# Nanobody variants against a RelE/ParE family toxin

The surface covered by this nanobody spans an exposed strand edge and the neighbouring helices of a type II toxin-antitoxin system RelE/ParE family toxin from Bacteroidota. Hydrophobic side chains line much of it, interspersed with polar and charged ones.

Target sequence: MAYRLQFFDEVIVDIQEAKNWYKEQKDGLEIKFSLAVEIALERITKFPTAYSIRYKNIRLIYTKTFPYVIHYYVDELHQLVVITAIVHRKRHPDTARKRV

Starting nanobody: EVQLVESGGGLVQPGGSLTLSCAASGFTFSVYSMAWYRQAPGKKRELVAGILRSGIALLADSVKGRFTISRDNAKNSVYLQMNSLRAEDTAVYYCAAAQFLLGLLLGLIDYWGQGTLVTVSS

Folding the sequences together gives this model.
Amino acid sequence: MAYRLQFFDEVIVDIQEAKNWYKEQKDGLEIKFSLAVEIALERITKFPTAYSIRYKNIRLIYTKTFPYVIHYYVDELHQLVVITAIVHRKRHPDTARKRV
Amino acid sequence: EVQLVESGGGLVQPGGSLTLSCAASGFTFSVYSMAWYRQAPGKKRELVAGILRSGIALLADSVKGRFTISRDNAKNSVYLQMNSLRAEDTAVYYCAAAQFLLGLLLGLIDYWGQGTLVTVSS
Repeated sequence: MAYRLQFFDEVIVDIQEAKNWYKEQKDGLEIKFSLAVEIALERITKFPTAYSIRYKNIRLIYTKTFPYVIHYYVDELHQLVVITAIVHRKRHPDTARKRV
Repeated sequence: EVQLVESGGGLVQPGGSLTLSCAASGFTFSVYSMAWYRQAPGKKRELVAGILRSGIALLADSVKGRFTISRDNAKNSVYLQMNSLRAEDTAVYYCAAAQFLLGLLLGLIDYWGQGTLVTVSS
């Protein structure tokens, strides 16, 4: 049974920044980025503990094609995958780490 | 020609339950992600729950453990089961459709319903 998703409010800003960046580069890239994020999210909702914990209780999954990292933790009580950050892999690691 | 028609709203006591329904027509329902938003008086419209075309659900933190979203592609319908209702759940609830997850999260919605009022009061 697939886990459900929940998003930190900061992720809305992360997504908006990434979408705007890719749309400025080329029309249609923001749609491809959105689909890459969805595929990664489908993977971790089906297999929430497949990737190891990297800091605190946070696990990472990388999007395909686009150099973004999704930071998440698993709330087993509520069967949730809670997304804490979606950031470019070159972004300073404190950006995501200080949210938790 | 696109229609999203909500039903099931009403007056309910705290701790009670309601099921909201949204019947869709005029587009290919199975390839859309669906969501419920709500707007309380004086507040911004907020995402309550969504369900991707894949069937994966997402929930706002304020309703986890209390609300469940589901969809029936054969009936072109999406449902919100609301349990353990509280006064702060009082709002107009809107059905929404978007092709992409990012649209649901950013409020970039292709189609909106007219809304159904849920009032939680003793």

Numbering is sequential along each chain. The binder's CDR2 pairs with the target strand through backbone hydrogen bonds to Leu5, its leucine-rich CDR3 lies against the helices, and its framework Lys64 forms a salt bridge with target Asp75.

All structures and effects on binding come from computation, not measurement. Each mutant is made from and compared with the template, meaning the best design so far.

## 1. Leu58Asn

The modelled interface after Leu58Asn is much less stable. In the template, this CDR2 leucine rests against target Leu5, whereas the mutant has no reliable placement on the toxin. A polar amide is probably a poor partner for that hydrophobic side chain. Leu58 stays.

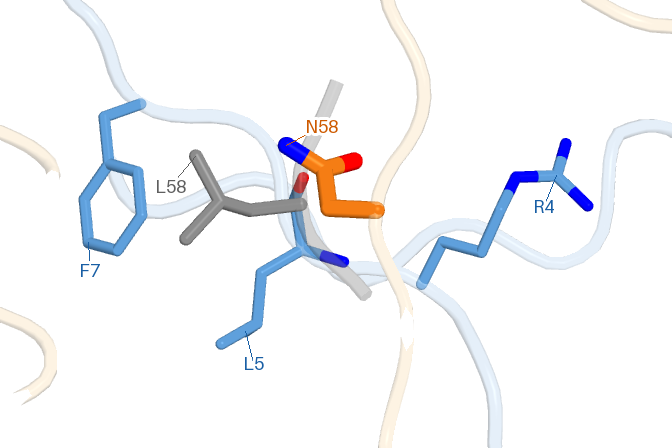
Leu58Asn, with the old side chain in gray, the new one in orange, and target Arg4, Leu5 and Phe7 in blue. Dashes in these pictures mark polar contacts in a single prediction; only those that persist from model to model count as bonds in the text.

## 2. Ile56Ser

Ile56Ser sharply weakens predicted affinity for the target. The CDR2 isoleucine spans the target's strand and helix, touching Leu5, Glu42 and Thr45. With serine, no convincing complex forms, perhaps because a small hydroxyl side chain leaves that space unfilled. The template is unchanged.

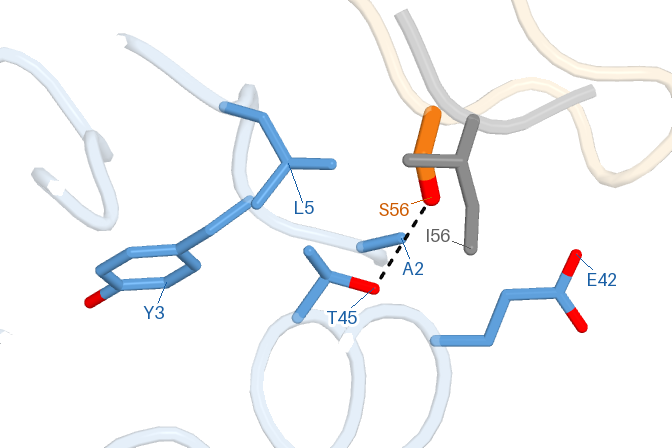
Ile56Ser beside target Leu5, Glu42 and Thr45.

## 3. Ala57Trp

Where Ala57Trp is made, computed affinity falls steeply. Binder Ala57 lies against target Arg4 while its backbone hydrogen-bonds to that of Leu5. The mutant's position is uncertain, but a bulky indole may well be hard to accommodate where the backbones approach so closely. Alanine is kept.

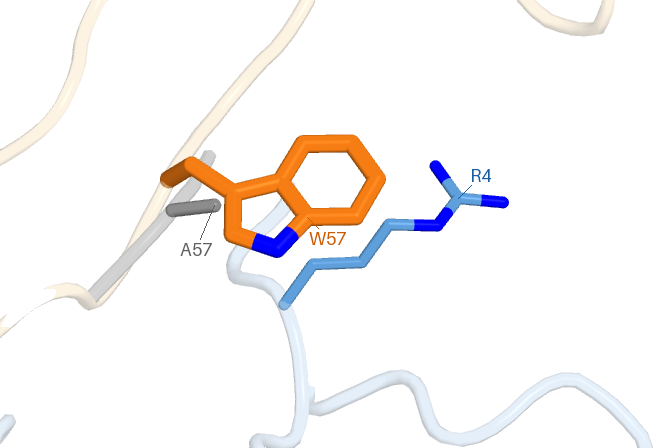
Ala57Trp next to target Arg4.

## 4. Leu101His

With Leu101His present, the binder's hold is expected to loosen greatly. In CDR3, Leu101 packs against target Glu38 and also hydrogen-bonds to it through the backbone. Histidine could make the same backbone bond, yet no dependable binding mode emerges, which suggests that leucine's shape or nonpolar character matters. The change is dropped.

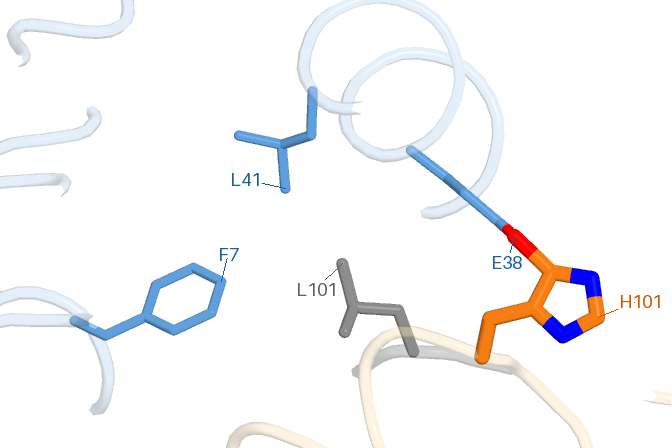
Leu101His with target Phe7, Glu38 and Leu41.

## 5. Leu58Phe/Phe100Ile/Leu105Ile

For Leu58Phe/Phe100Ile/Leu105Ile, the computed verdict is a large loss. In the template, Leu58 meets target Leu5, Phe100 covers target Ile31 and Leu35, and Leu105 touches target Phe7 and Ile12. All the replacements are hydrophobic, but the mutant cannot be placed with confidence. Shape therefore seems to count as well, although no single change can be blamed. None is retained.

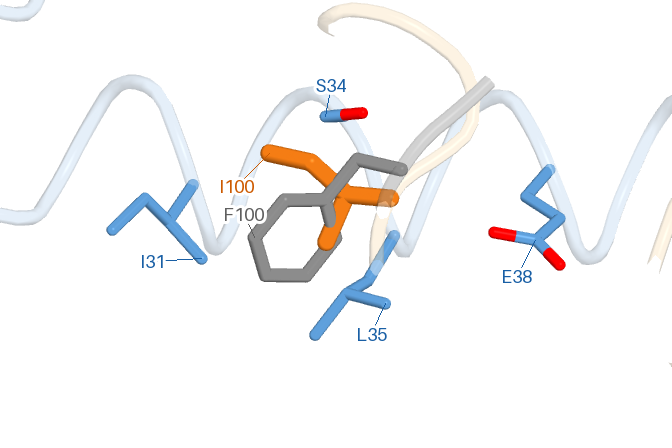
Phe100Ile near target Ile31, Ser34, Leu35 and Glu38.

## 6. Leu108Gln

Leu108Gln amounts to a predicted improvement. The CDR3 leucine only grazes target Lys19, while glutamine hydrogen-bonds to it. An amide oxygen can accept a bond from the lysine's ammonium group, which likely makes better use of this position. Elsewhere, binder Leu52 gains contact with target Glu38. This mutant becomes the template.

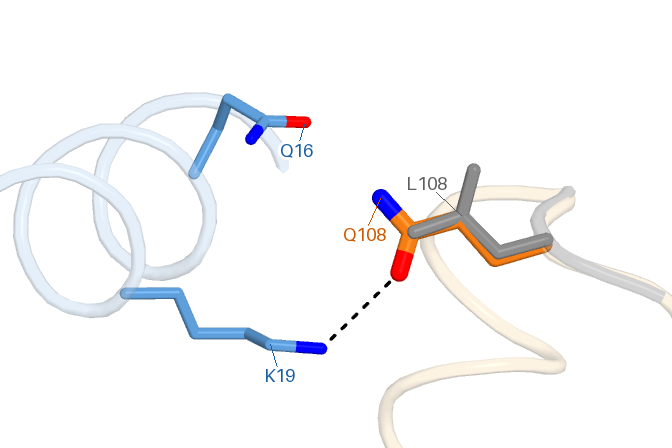
Leu108Gln beside target Gln16 and Lys19.

## 7. Leu106Val

The interface after Leu106Val is predicted to be less stable. Binder Leu106 lies across target Ile15, Gln16 and Lys19, and the shorter valine no longer reaches the lysine. Binder Leu101 also loses its packing and backbone bond with target Glu38, and binder Leu105 parts from target Ile12. The shortening may therefore alter how CDR3 sits more widely. Leu106 stays.

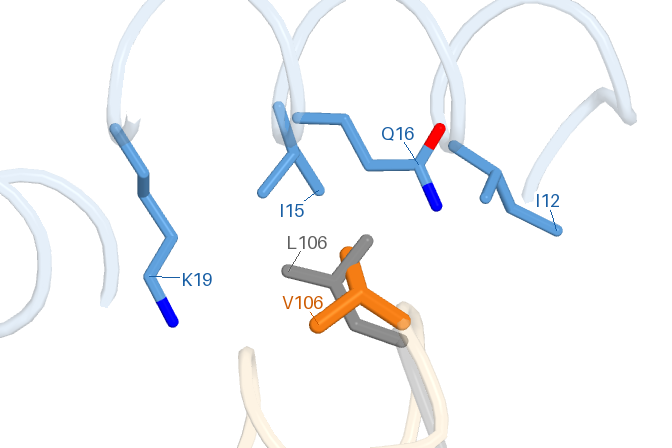
Leu106Val with target Ile12, Ile15, Gln16 and Lys19.

## 8. Leu52Asn/Ile56His/Leu101Arg

Leu52Asn/Ile56His/Leu101Arg greatly weakens modelled affinity. The template's Leu52 and Leu101 both lean on target Glu38, and its Ile56 sits among target Leu5, Glu42 and Thr45. The mutant finds no well-defined orientation. Replacing so much nonpolar packing with polar groups is a plausible cause, even with glutamates nearby, but the individual effects cannot be separated. The template stands.

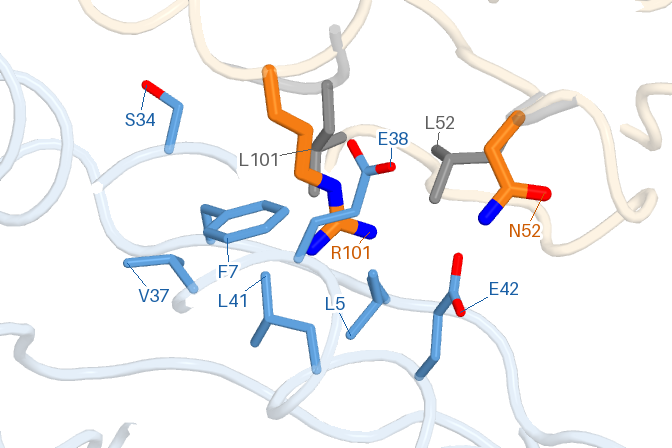
Leu101Arg and Leu52Asn laid onto the template's pose, with target Phe7, Glu38, Leu41 and Glu42.

## 9. Ile56Leu

Where Ile56Leu is made, predicted affinity climbs. Leucine keeps isoleucine's contacts with target Leu5, Glu42 and Thr45 and adds Leu41. Moving the branch one carbon away from the backbone apparently lets the same hydrophobic volume fit better between strand and helix. The template now carries Leu56 along with Gln108.

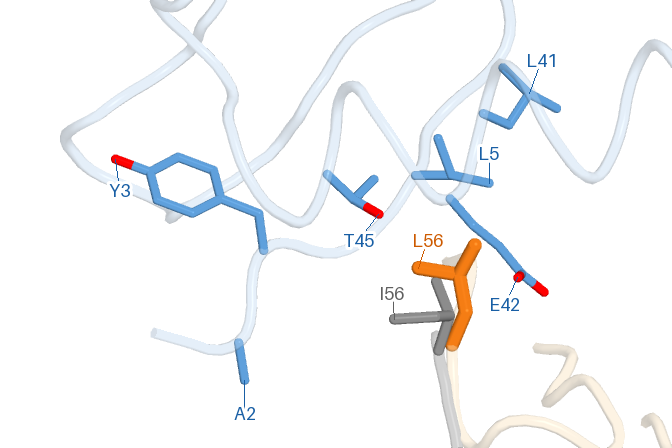
Ile56Leu among target Leu5, Leu41, Glu42 and Thr45.

## 10. Arg53Phe

With Arg53Phe present, the modelled hold on the target loosens markedly. In this template, CDR2 Arg53 forms a salt bridge with target Glu38, whereas phenylalanine finds no lasting partner. Binder Leu52 also loses Glu38, and binder Leu102 loses target Phe33. Removing the charge pair probably unsettles the surrounding packing. Arginine is kept.

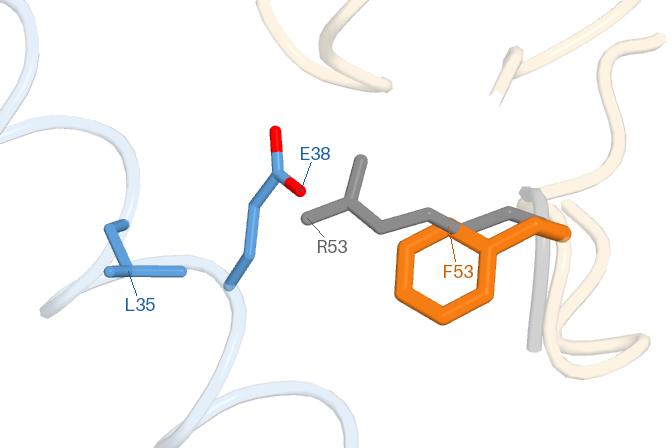
Arg53Phe near target Leu35 and Glu38.

## 11. Leu52Val/Leu59Phe/Leu101Arg

The predicted verdict on Leu52Val/Leu59Phe/Leu101Arg is a heavy loss. In the template, Leu52 touches target Glu38, Leu59 rests on target Arg4 and pairs with the Leu5 backbone, and Leu101 contacts target Phe7 and Glu38. No trustworthy arrangement is found for the mutant. Leu101Arg is a suspect, since mutant 8 shares it, but neither mutant isolates it. The changes are discarded.

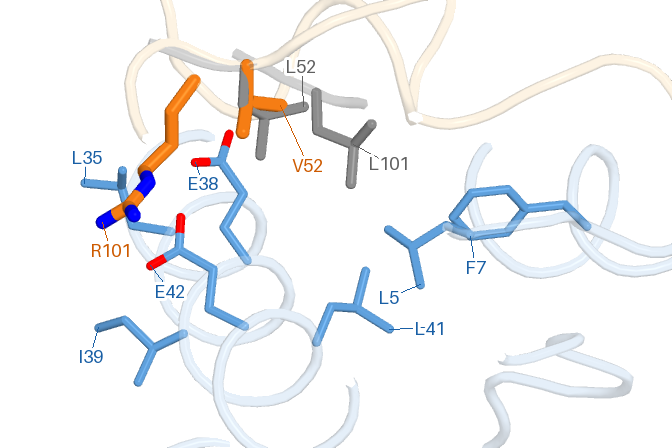
Leu101Arg and Leu52Val laid onto the template's pose, with target Phe7, Leu35, Glu38 and Glu42.

## 12. Leu52Ile/Phe100His/Leu102Ile

Leu52Ile/Phe100His/Leu102Ile adds up to a major computed setback. Binder residue 52 shifts from target Glu38 to Glu42. His100 gives up the phenylalanine's packing against target Ile31 and Leu35 and merely brushes Glu38, while Ile102 keeps target Ile15 and Ser34 but loses Lys19 and Phe33.

Binder Arg53, Ser54 and Leu106 also lose their links to target Glu38, Glu42 and Gln16, respectively. Poorer seating on the helices is a likely explanation, though it cannot be traced to one change. The template stands.

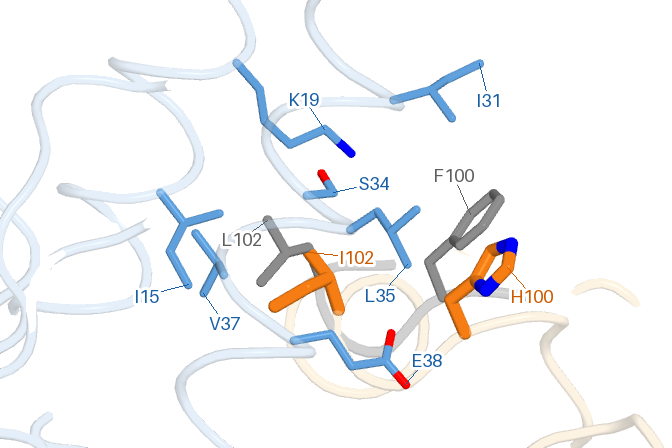
Leu102Ile and Phe100His with target Ile15, Lys19, Ile31, Ser34, Leu35 and Glu38.

## 13. Ala57Thr

The computed interface after Ala57Thr is far less stable. Threonine preserves the backbone bond to target Leu5 but loses alanine's contact with Arg4. Binder Arg53 loses its salt bridge to target Glu38, and binder Leu102 separates from target Phe33. Taken with the tryptophan mutant, this suggests little room for growth at position 57. Alanine stays.

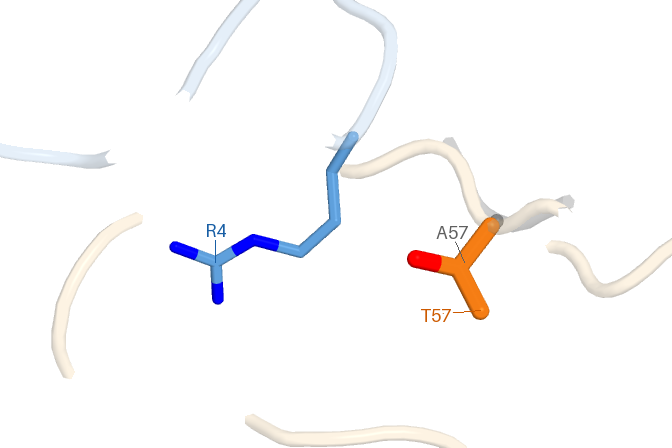
Ala57Thr next to target Arg4.

## 14. Leu102Gln

Leu102Gln severely weakens predicted affinity. Binder Leu102 bridges the target helices, touching Ile15 and Lys19 on one and Phe33 and Ser34 on the other. With glutamine, the binding geometry is unresolved. Its amide would probably have to shed water in a largely nonpolar site without adequate compensation. Leucine is retained.

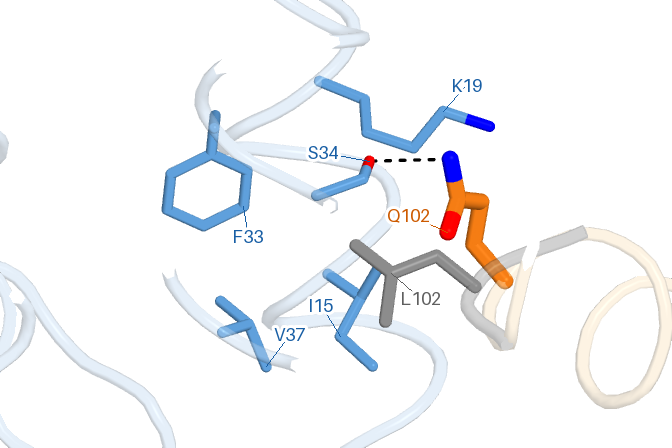
Leu102Gln among target Ile15, Lys19, Phe33, Ser34 and Val37.

## 15. Leu58Phe

Where Leu58Phe is made alone, expected affinity is roughly preserved. Like leucine, phenylalanine lies against target Leu5 and Phe7. The position seems to accept either hydrophobic shape, in contrast to asparagine. This hints that mutant 5 suffers from its CDR3 changes, although its template differs. With no clear gain, Leu58 stays.

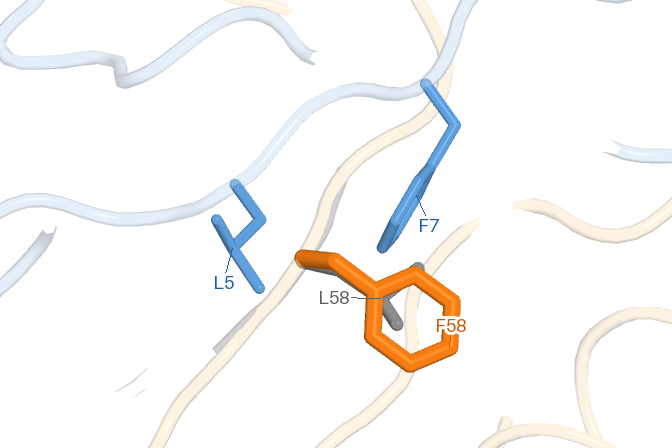
Leu58Phe beside target Leu5 and Phe7.

## 16. Val31Phe/Phe100Tyr/Gln108Glu

With Val31Phe/Phe100Tyr/Gln108Glu present, the binder's hold is predicted to tighten. Glu108 turns the hydrogen bond with target Lys19 into a salt bridge, and Tyr100 keeps an aromatic ring on target Ile31 and Leu35. The binder's own residue 31, in CDR1, makes no persistent contact before or after. Binder Leu102 gains a backbone hydrogen bond to target Ser34. Charge pairing is a plausible contributor, but the gain belongs to the set, which is carried forward whole.

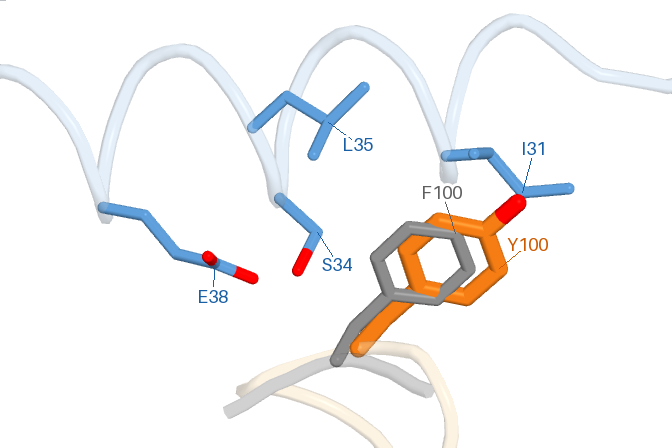
Phe100Tyr near target Ile31, Ser34, Leu35 and Glu38.

## 17. Tyr100Arg

For Tyr100Arg, the modelled verdict is a large loss. Arginine leaves the tyrosine's place on target Ile31 and Leu35 and lies against Glu38. Binder Leu102 gains contacts with target Val37 and Glu38, but in CDR2, Leu52, Ser54 and Leu56 lose target Glu38, Glu42 and Leu41, respectively. The new contacts apparently cannot make up for the uncovered hydrophobic patch and disturbed CDR2. Tyrosine is kept.

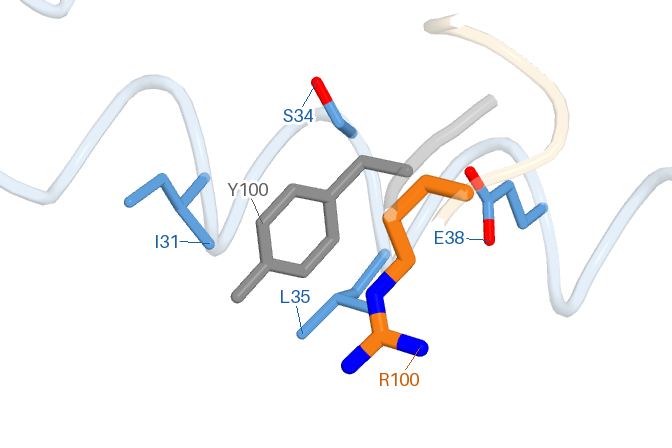
Tyr100Arg near target Ile31, Ser34, Leu35 and Glu38.

## The top-ranked design

Mutant 16 ranks highest, with predicted binding far better than that of the start and a confidently modelled interface. It differs from the starting nanobody by Val31Phe/Ile56Leu/Phe100Tyr/Leu108Glu.

Final sequence: EVQLVESGGGLVQPGGSLTLSCAASGFTFSFYSMAWYRQAPGKKRELVAGILRSGLALLADSVKGRFTISRDNAKNSVYLQMNSLRAEDTAVYYCAAAQYLLGLLLGEIDYWGQGTLVTVSS

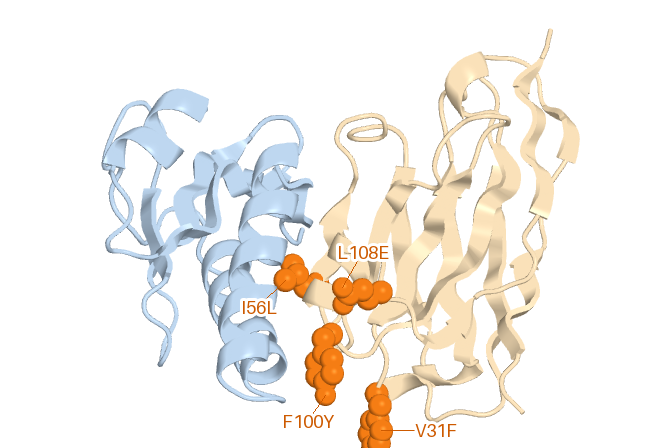
The whole final complex, with the target pale blue, the binder pale orange and side chains that differ from the start as orange spheres.

## What this target wants from a binder

Along the strand, the predictions favor close backbone pairing of binder residues 57 and 59 with target Leu5. Position 57 does best as a small alanine, 58 accepts leucine or phenylalanine, and 56 prefers a leucine that reaches target Leu41. Framework Asp61 and Lys64 meet target Gln6 and Asp75, though no mutant tests them.

On the helices, the predictions favor an aromatic ring at binder position 100, over target Ile31 and Leu35, and leucines at binder positions 101, 102 and 106. The leucines at 52 and 105 also pack here but are varied only in combination.

Polar groups are favored where they have a defined partner. Binder position 108 suits glutamine facing target Lys19, or glutamate as part of the best combination, and binder Ser54 hydrogen-bonds to target Glu42. Binder Arg53 is much preferred to phenylalanine, although its salt bridge to target Glu38 is not among the final design's contacts.

The predictions argue against enlarging position 57, shortening 106, or replacing the packing residues with polar or charged ones, even next to a target glutamate.